# Side-chain substitutions in an antibody Fv modelled against thioredoxin

Target, thioredoxin from Ectothiorhodospira: MTDRSIDVVEADFEQEVLHSPQPVLVHFWASWCAPCTMITAILRKVTSADERDFKVVRVDTDANTSLLPRYEITGIPTLVIFKQGEVTARFVGAPSKSELMRFIDEHV

Starting antibody Fv: VH: EVQLQESGPGLVKPSQSLSLTCTVTGYSKSKLVLENWLRQLPGNKLEWMGYIYYNGFTKYNPSLKRRISITRDTSKNQFFLQLNSVTTEDTATYYCARIEAFYGSKMDYWGQGTSVTVSS VL: DIQMTQTTSSLSASLGDRVTISCRASQDISNQLNWYQQKPDGTVKLLIYYASNLQSGVPSRFSGSGSGTDYSLTISNLDQDDIATYFCQQSSSSPWTFGGGTKLEIK

Predicted structure:
Amino acid sequence: MTDRSIDVVEADFEQEVLHSPQPVLVHFWASWCAPCTMITAILRKVTSADERDFKVVRVDTDANTSLLPRYEITGIPTLVIFKQGEVTARFVGAPSKSELMRFIDEHV
Amino acid sequence: EVQLQESGPGLVKPSQSLSLTCTVTGYSKSKLVLENWLRQLPGNKLEWMGYIYYNGFTKYNPSLKRRISITRDTSKNQFFLQLNSVTTEDTATYYCARIEAFYGSKMDYWGQGTSVTVSS
Amino acid sequence: DIQMTQTTSSLSASLGDRVTISCRASQDISNQLNWYQQKPDGTVKLLIYYASNLQSGVPSRFSGSGSGTDYSLTISNLDQDDIATYFCQQSSSSPWTFGGGTKLEIK
Repeated sequence: MTDRSIDVVEADFEQEVLHSPQPVLVHFWASWCAPCTMITAILRKVTSADERDFKVVRVDTDANTSLLPRYEITGIPTLVIFKQGEVTARFVGAPSKSELMRFIDEHV
Repeated sequence: EVQLQESGPGLVKPSQSLSLTCTVTGYSKSKLVLENWLRQLPGNKLEWMGYIYYNGFTKYNPSLKRRISITRDTSKNQFFLQLNSVTTEDTATYYCARIEAFYGSKMDYWGQGTSVTVSS
Repeated sequence: DIQMTQTTSSLSASLGDRVTISCRASQDISNQLNWYQQKPDGTVKLLIYYASNLQSGVPSRFSGSGSGTDYSLTISNLDQDDIATYFCQQSSSSPWTFGGGTKLEIK
């Protein structure tokens, strides 16, 4: 399970997200955000059990503040799907597991 | 509990600049906050003017481009609106509002509003 | 820009009634819709966010519903304190935009 879920800083965002050959689900989070912890846990289980070819990236919003205005991140948790370097879907808030699976099914 | 209060002159002459201050009091656990300015024009027309991120980056409504500036002074828990080259069309009630960026882009706290008239 | 339309500008009802206030977006906003209450003195309070989530401290007789382009705020068991103007606001695309408001009066 290499490279399915990684923490990315701004300097690596272009390579790991924009230039990824796979669809990328980016999770914008912060350590003070309790619902973000639940999202991380759900995504780890999904990537362990799901054979779909997509990549999960986590971006700490306290450490990577320049990405926030660039991608209009005005709330956390926020999930953003990138395909071929373009934003294709966005979910703002803390989805349930079923909502998250539906979001992935619809947009990945 | 977070509270916001607008202050500034209620009367501004055309072609001058409008300057308002929002003072924030109370405690918030969230580090990701967005401080907003809004106005209500005649006819119940609420307009989002822009925000400033907690780290200083700004986003503005394109309709106010080149006239608007939002800044902050973190040592005083204040943020500011400057609107240049005002006309009578800028007569409105001005609000400051804060998004605590926990679960979406929602304006959790609002100031009480301050009336500004642009008149010669 | 996304236009938000509240076709009913004024609404009169009796104490204890149920009312529904409608809001329509000019394009799909994917539930990124907030409702605000503005009291006659001008004070503004968030009621509903993300179309249907009740803000902390707001009575449960307020509820939100809808999806896509069509959204509603329902107020059950109207109370004197509900005299206000109600605004919808989209947060899907910058610039964020508001409906024209629906003024609720109690007769």

The site on the target centres on a loop running from E72 to P77. Around it lie W32, T61, D62 and G93 in other loops, P35, S66, L68 and P69 in helices, and V92 in a strand.

Binder residues carry the label VH or VL, and numbering is sequential along each chain rather than following an antibody convention. Every structure and binding effect described here is computed, and none is measured. Each trial modifies the template, the best design so far. The first template is the starting Fv, which has no reliably predicted position on the target.

## Trial 1: VL S94->Y

Once VL S94->Y is in the sequence, predicted affinity is lower. The substitution replaces a small hydroxyl side chain in CDR-L3 with a bulky phenol. Neither version has a dependable pose, so no particular contact can be blamed, and the template keeps its serine.

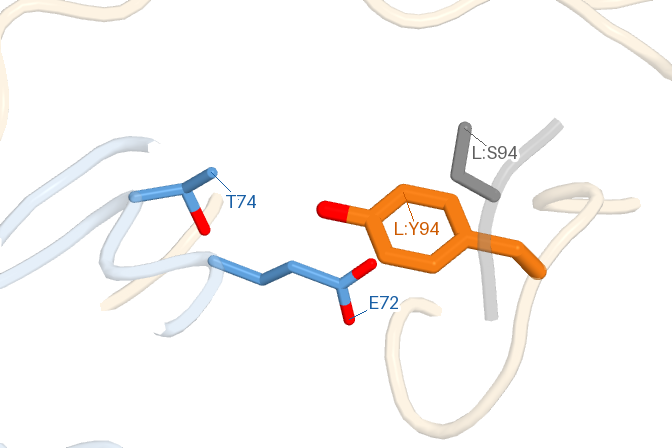
VL S94->Y with target E72 and T74, showing the old side chain in gray, the new one in orange and the target's residues in blue. These views use one predicted model apiece and draw its polar contacts as dashes; a bond that most other predictions lack is treated as absent in the text.

## Trial 2: VH K31->H, Y53->M and S105->L, with VL Y50->M

The binder with these substitutions is predicted to underperform the template. Tyrosines in CDR-H2 and CDR-L2 become flexible thioethers, CDR-H3 exchanges a hydroxyl for a branched hydrocarbon, and a CDR-H1 lysine becomes a mostly neutral imidazole. Lost hydrogen-bonding capacity may matter, but the placement is too uncertain to tell, and none of the changes is kept.

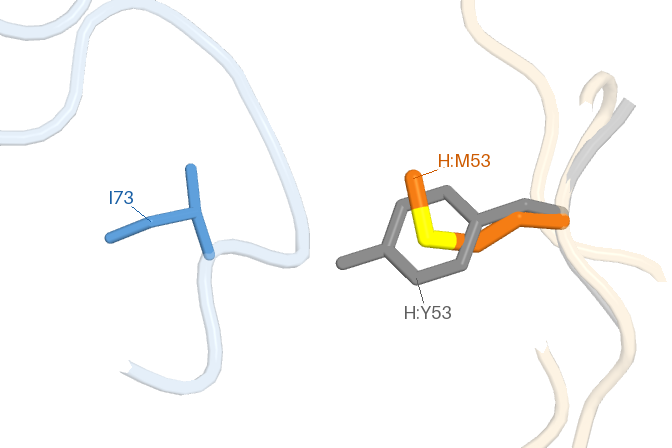
VH Y53->M with target I73, the old binder laid onto the new pose.

## Trial 3: VH K59->T

Against the template, VH K59->T gives weaker predicted binding. Threonine removes both the reach and the positive charge of this CDR-H2 lysine. Without a settled pose, the contacts cannot show which property is missed. The lysine stays.

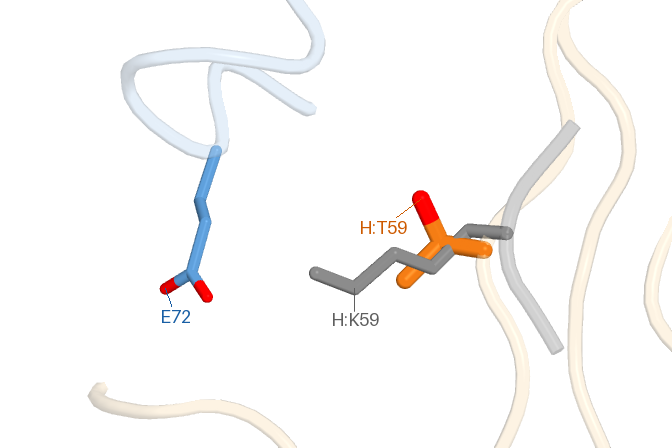
VH K59->T with target E72.

## Trial 4: VH Y51->F, Y53->K and Y103->R, with VL Y50->M

With these substitutions in place, affinity is expected to fall. All remove tyrosine hydroxyls, and only VH position 51 keeps an aromatic ring, while CDR-H2 and CDR-H3 each gain a positive charge. The binding geometry remains unresolved and the individual effects cannot be separated. The template is unchanged.

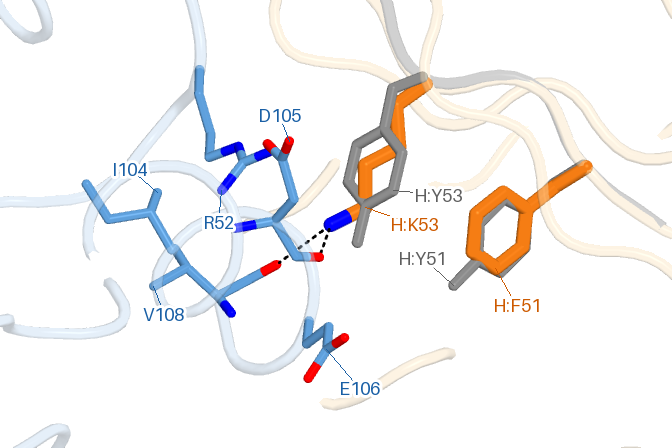
VH Y53->K and Y51->F with target R52, I104, D105, E106 and V108, the old binder superimposed on the new pose.

## Trial 5: VH L34->H

The binder carrying VH L34->H falls short of the template in computed affinity. An aliphatic side chain in CDR-H1 becomes a flat, polar ring. This could reflect a preference for a nonpolar residue, although no trustworthy contacts support the inference. Leucine is retained.

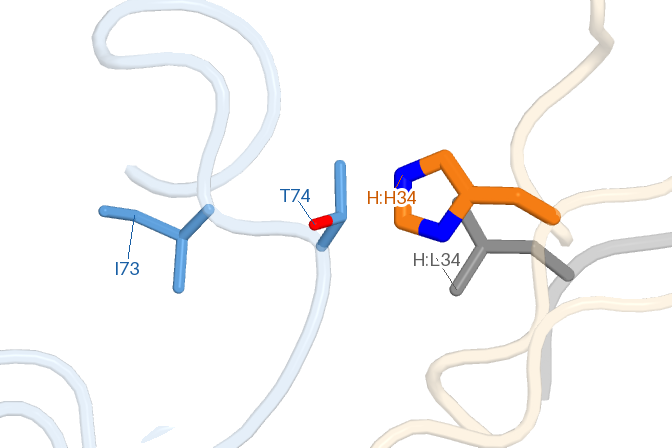
VH L34->H with target I73 and T74.

## Trial 6: VH Y51->W, Y53->T and Y103->D, with VL S94->T

Compared with the template, this combination is predicted to bind more weakly. In CDR-H2 one ring grows and another disappears, CDR-H3 trades a ring for a carboxylate, and CDR-L3 gains a methyl group. No credible pose emerges to explain the result, and the set is discarded.

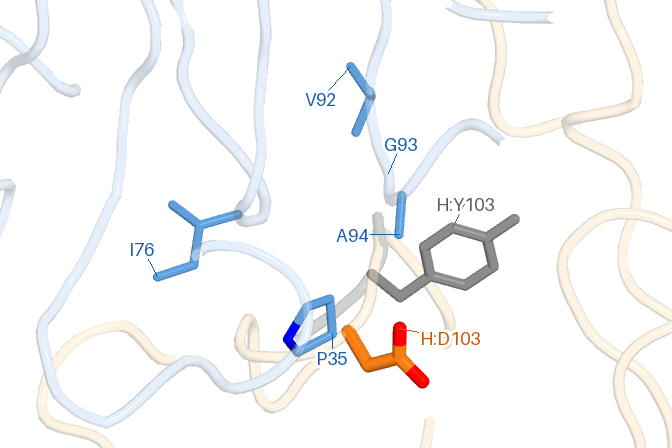
VH Y103->D with target P35, I76, V92, G93 and A94.

## Trial 7: VH L34->Q

Once VH L34->Q is introduced, modelled affinity drops. Glutamine offers a flexible amide where histidine offered a ring, yet both fare worse than leucine. Their shared polarity suggests that this CDR-H1 position prefers hydrocarbon, though the pose is still uncertain. The starting Fv remains the template.

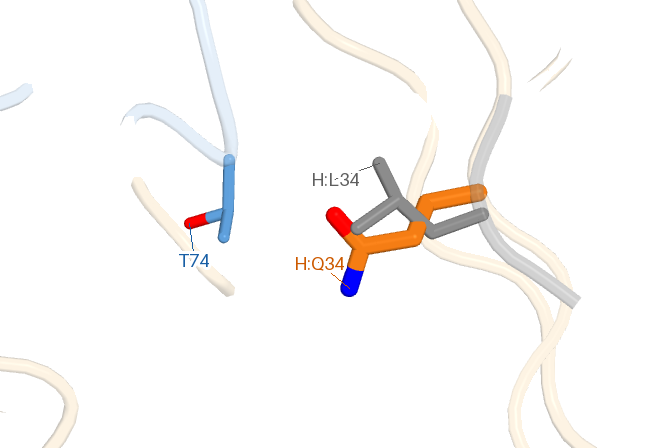
VH L34->Q with target T74.

## Trial 8: VH S30->A, K31->H, L32->R and F102->Y

The Fv bearing these substitutions is expected to bind less well than the template. CDR-H1 loses a hydroxyl and a hydrophobic side chain, and a positive charge moves one position along the loop. The CDR-H3 ring gains a hydroxyl. With neither design reliably placed, the cause stays open, and nothing is carried forward.

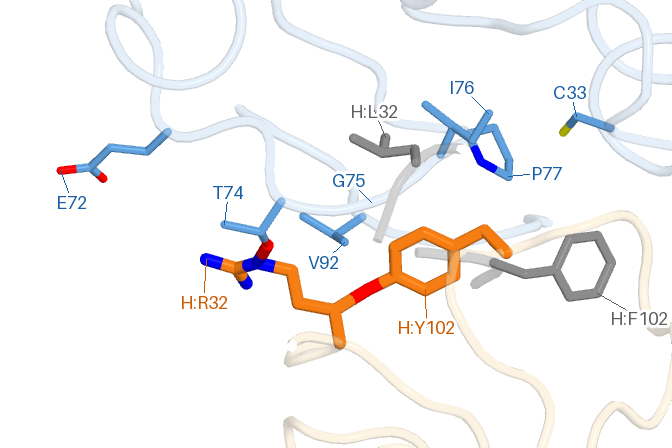
VH F102->Y and L32->R with target C33, E72, T74, G75, I76, P77 and V92.

## Trial 9: VH F57->D

Against the template, VH F57->D gives stronger predicted binding. The Fv now takes a defined pose, in which the new CDR-H2 aspartate rests against target P69.

Proline offers no charged partner for a carboxylate, so this contact alone does not explain the gain. One possibility is that a short, readily hydrated side chain fits beside the helix more easily than a phenyl ring. VH D57 enters the template.

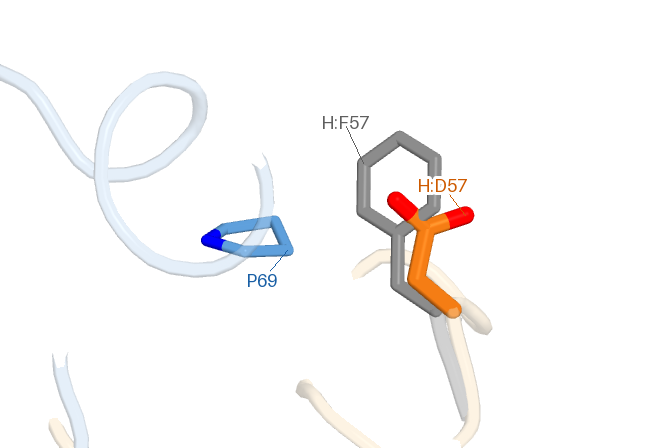
VH F57->D with target P69, the old binder overlaid on the new pose.

## Trial 10: VH A101->M

With VH A101->M in the sequence, computed affinity is higher. Alanine at this CDR-H3 position touches target G75, whereas methionine lies against both T74 and G75. Its long, pliable, nonpolar side chain plausibly covers loop surface that a methyl group cannot reach.

Other contacts adjust as well. VH L32 meets target W32, and VH Y54 gains contact with target T65 and a hydrogen bond to the backbone of target S66. VH S30 gives up its contact with target W32 and its hydrogen bond to target D62. Some of the benefit may therefore be indirect. VH M101 is carried forward.

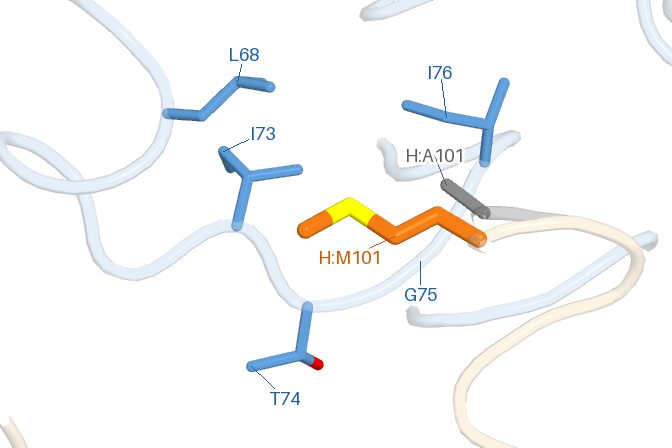
VH A101->M with target L68, I73, T74, G75 and I76.

## Trial 11: VH Y53->W

The binder with VH Y53->W is predicted to underperform the template by a wide margin. The CDR-H2 tyrosine nestles against target L68, P69 and I73 and forms a hydrogen bond to the I73 backbone. Tryptophan keeps those neighbours and extends to target E72 and T74, but loses the hydrogen bond.

Elsewhere, the hydrogen bond from VH Y54 moves from the backbone of target S66 to that of T65, VH L32 leaves target W32, and VH F102 leaves target C33. The likely reading is that the larger indole cannot reproduce the placement of the tyrosine hydroxyl and disturbs the surrounding fit. Touching more of the target need not mean fitting it better. Tyrosine stays.

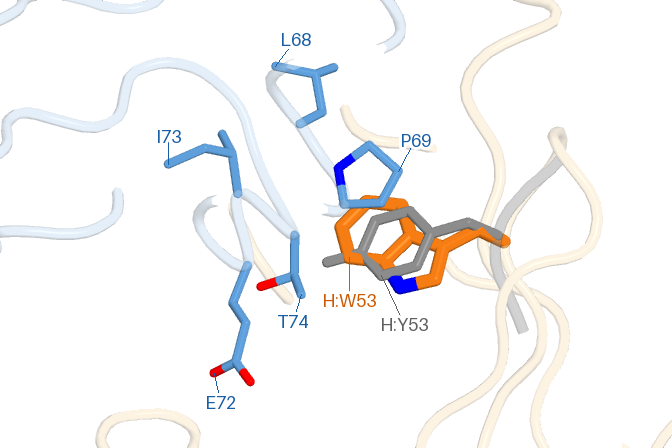
VH Y53->W with target L68, P69, E72, I73 and T74.

## Trial 12: VH F102->E

Relative to the template, VH F102->E is about equivalent in predicted binding. The CDR-H3 phenylalanine contacts target W32, C33 and P35, while glutamate retains only W32. Tolerance of so different a side chain suggests that the ring's additional contacts contribute little, or that easier hydration of the carboxylate offsets their loss. The template keeps phenylalanine.

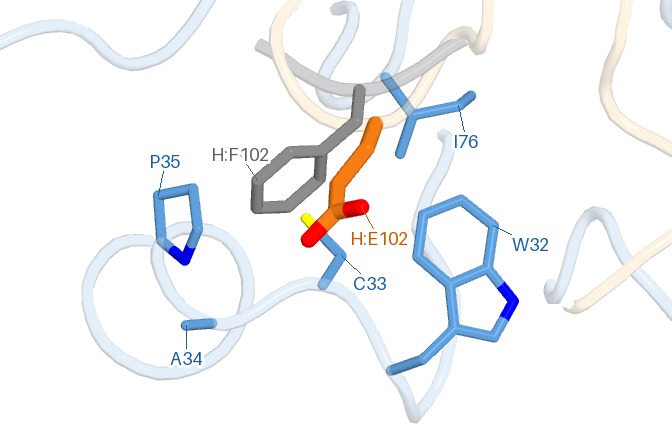
VH F102->E with target W32, C33, A34, P35 and I76.

## Trial 13: VH Y53->E, K59->S and M101->K, with VL S30->Y

Once these substitutions are present, predicted affinity is far lower, and the Fv no longer has a reliable pose. In the template, VH Y53 hydrogen-bonds to the backbone of target I73, VH K59 forms a salt bridge with target E72, and VH M101 covers target T74 and G75. VL S30, in CDR-L1, touches target F91.

Serine cannot preserve the salt bridge, and charges at VH positions 53 and 101 would probably be costly to withdraw from water. The added bulk in VL may also interfere. No single cause is isolated, and the template stands.

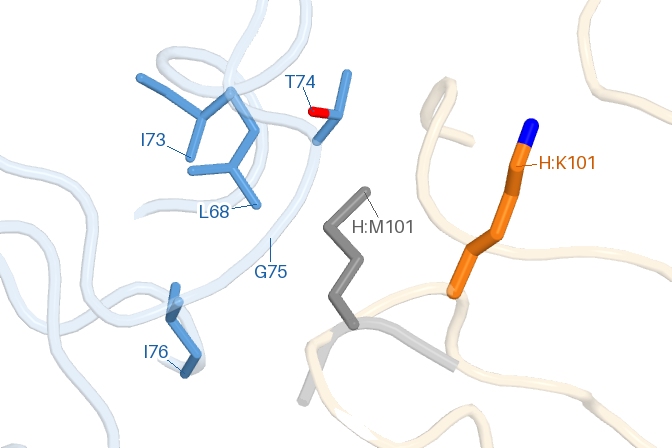
VH M101->K with target L68, I73, T74, G75 and I76.

## Trial 14: VH L32->V, F102->Y, Y103->F and K106->P

The binder with this set is predicted to outbind the template by a large margin. In CDR-H1, VH V32 keeps leucine's contact with target L68 but exchanges target W32 for T61 and D62. In CDR-H3, VH Y102 stays against target W32 and releases C33 and P35.

VH Y103 touches target P35 and A94, whereas VH F103 sits among target P35, I76, P77 and G93. Both make a main-chain hydrogen bond with the I76 backbone. Removing the hydroxyl may let the ring settle into this largely nonpolar patch. VH position 106 makes no persistent target contact as either lysine or proline, so any effect there probably comes through loop shape.

Nearby, VH M101 trades target G75 for L68, VH S105 comes against target T74, and VL Y50 gains a hydrogen bond to the backbone of target V92. VH Y54 loses its interactions with target T65 and S66. The substitutions enter the template together, and the credit belongs to the group.

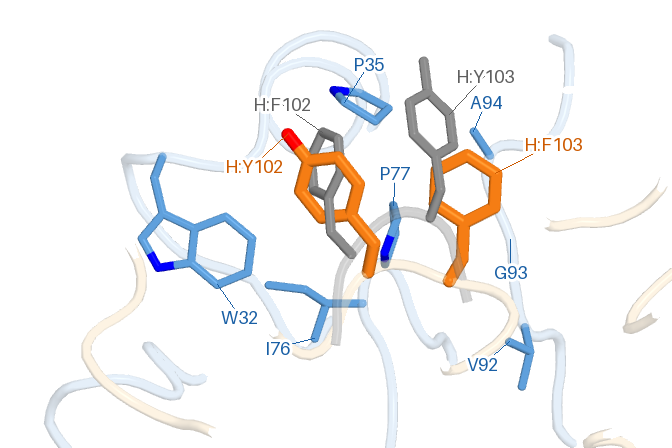
VH Y103->F and F102->Y with target W32, P35, I76, P77, V92, G93 and A94.

## Trial 15: VH Y51->E, N55->H, F103->T and S105->E

Against the template, these substitutions give far weaker predicted binding. VH Y51 and S105 both lie against target T74, and the serine hydrogen-bonds to its side chain and backbone. Neither glutamate keeps a lasting target contact. VH T103 likewise loses the nonpolar patch and the hydrogen bond with target I76. In CDR-H2, VH N55 only grazes target S66 and P69, and its histidine replacement brushes target A94 instead.

The pose shifts, parting VH V32 from target D62 and VH M101 from target L68 and I73. Placing carboxylates near an uncharged threonine while removing an aromatic anchor plausibly undoes the fit, although the contributions cannot be separated. None is adopted.

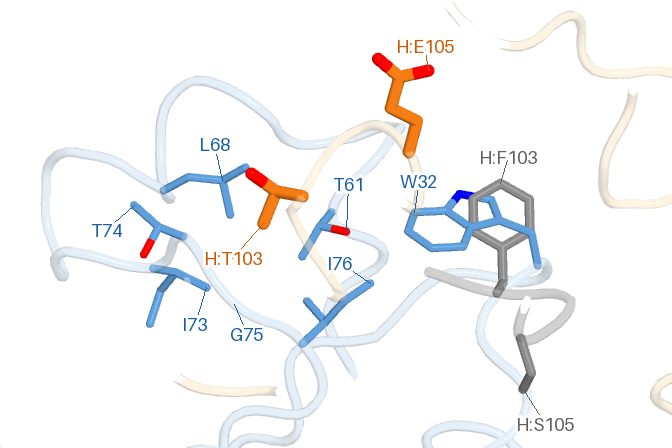
VH F103->T and S105->E with target W32, T61, L68 and I73 through I76, the old binder laid onto the new pose.

## The resulting interface

The best design is that of trial 14, which is predicted to bind far better than the starting Fv. It carries VH L32->V, F57->D, A101->M, F102->Y, Y103->F and K106->P, with VL unchanged.

Final Fv: VH: EVQLQESGPGLVKPSQSLSLTCTVTGYSKSKVVLENWLRQLPGNKLEWMGYIYYNGDTKYNPSLKRRISITRDTSKNQFFLQLNSVTTEDTATYYCARIEMYFGSPMDYWGQGTSVTVSS VL: DIQMTQTTSSLSASLGDRVTISCRASQDISNQLNWYQQKPDGTVKLLIYYASNLQSGVPSRFSGSGSGTDYSLTISNLDQDDIATYFCQQSSSSPWTFGGGTKLEIK

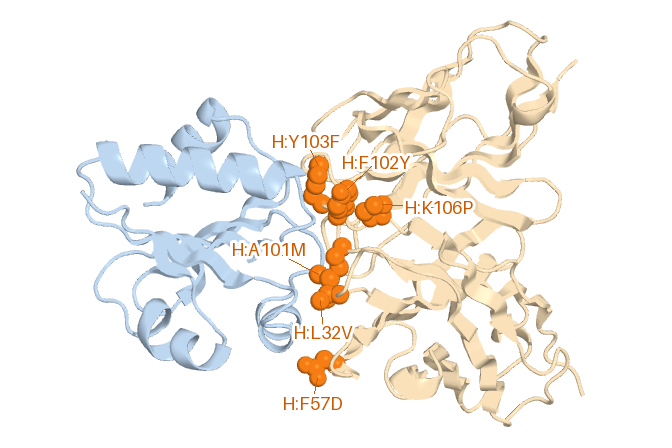
The whole final complex, with the target pale blue, the binder pale orange and the side chains that differ from the start as orange spheres.

The predictions favor a binder that hydrogen-bonds to the target backbone from I73 to I76 and surrounds those bonds with uncharged side chains. In CDR-H3, this means a flexible hydrophobic residue at VH 101 and a nonpolar ring at VH 103, both bonded through their main chains to target I76, and a small hydroxyl residue at VH 105 facing target T74. VH L34, VH Y51 and VL W96 also enclose that threonine.

On one flank, the models favor tyrosine at VH 53 for the target I73 backbone, aspartate over phenylalanine at VH 57 beside target P69, and lysine at VH 59 opposite target E72. Compact VH V32 meets target T61, D62 and L68. On the other flank, VL Q32 and Y50 engage target V92. VH 102, beside target W32, appears comparatively permissive.

The predictions argue against tryptophan at VH 53, polar replacements for VH L34 and loss of the VH K59 side chain. Charges at VH 51, 53, 101, 103 and 105 are also disfavored, though that evidence comes only from combined substitutions.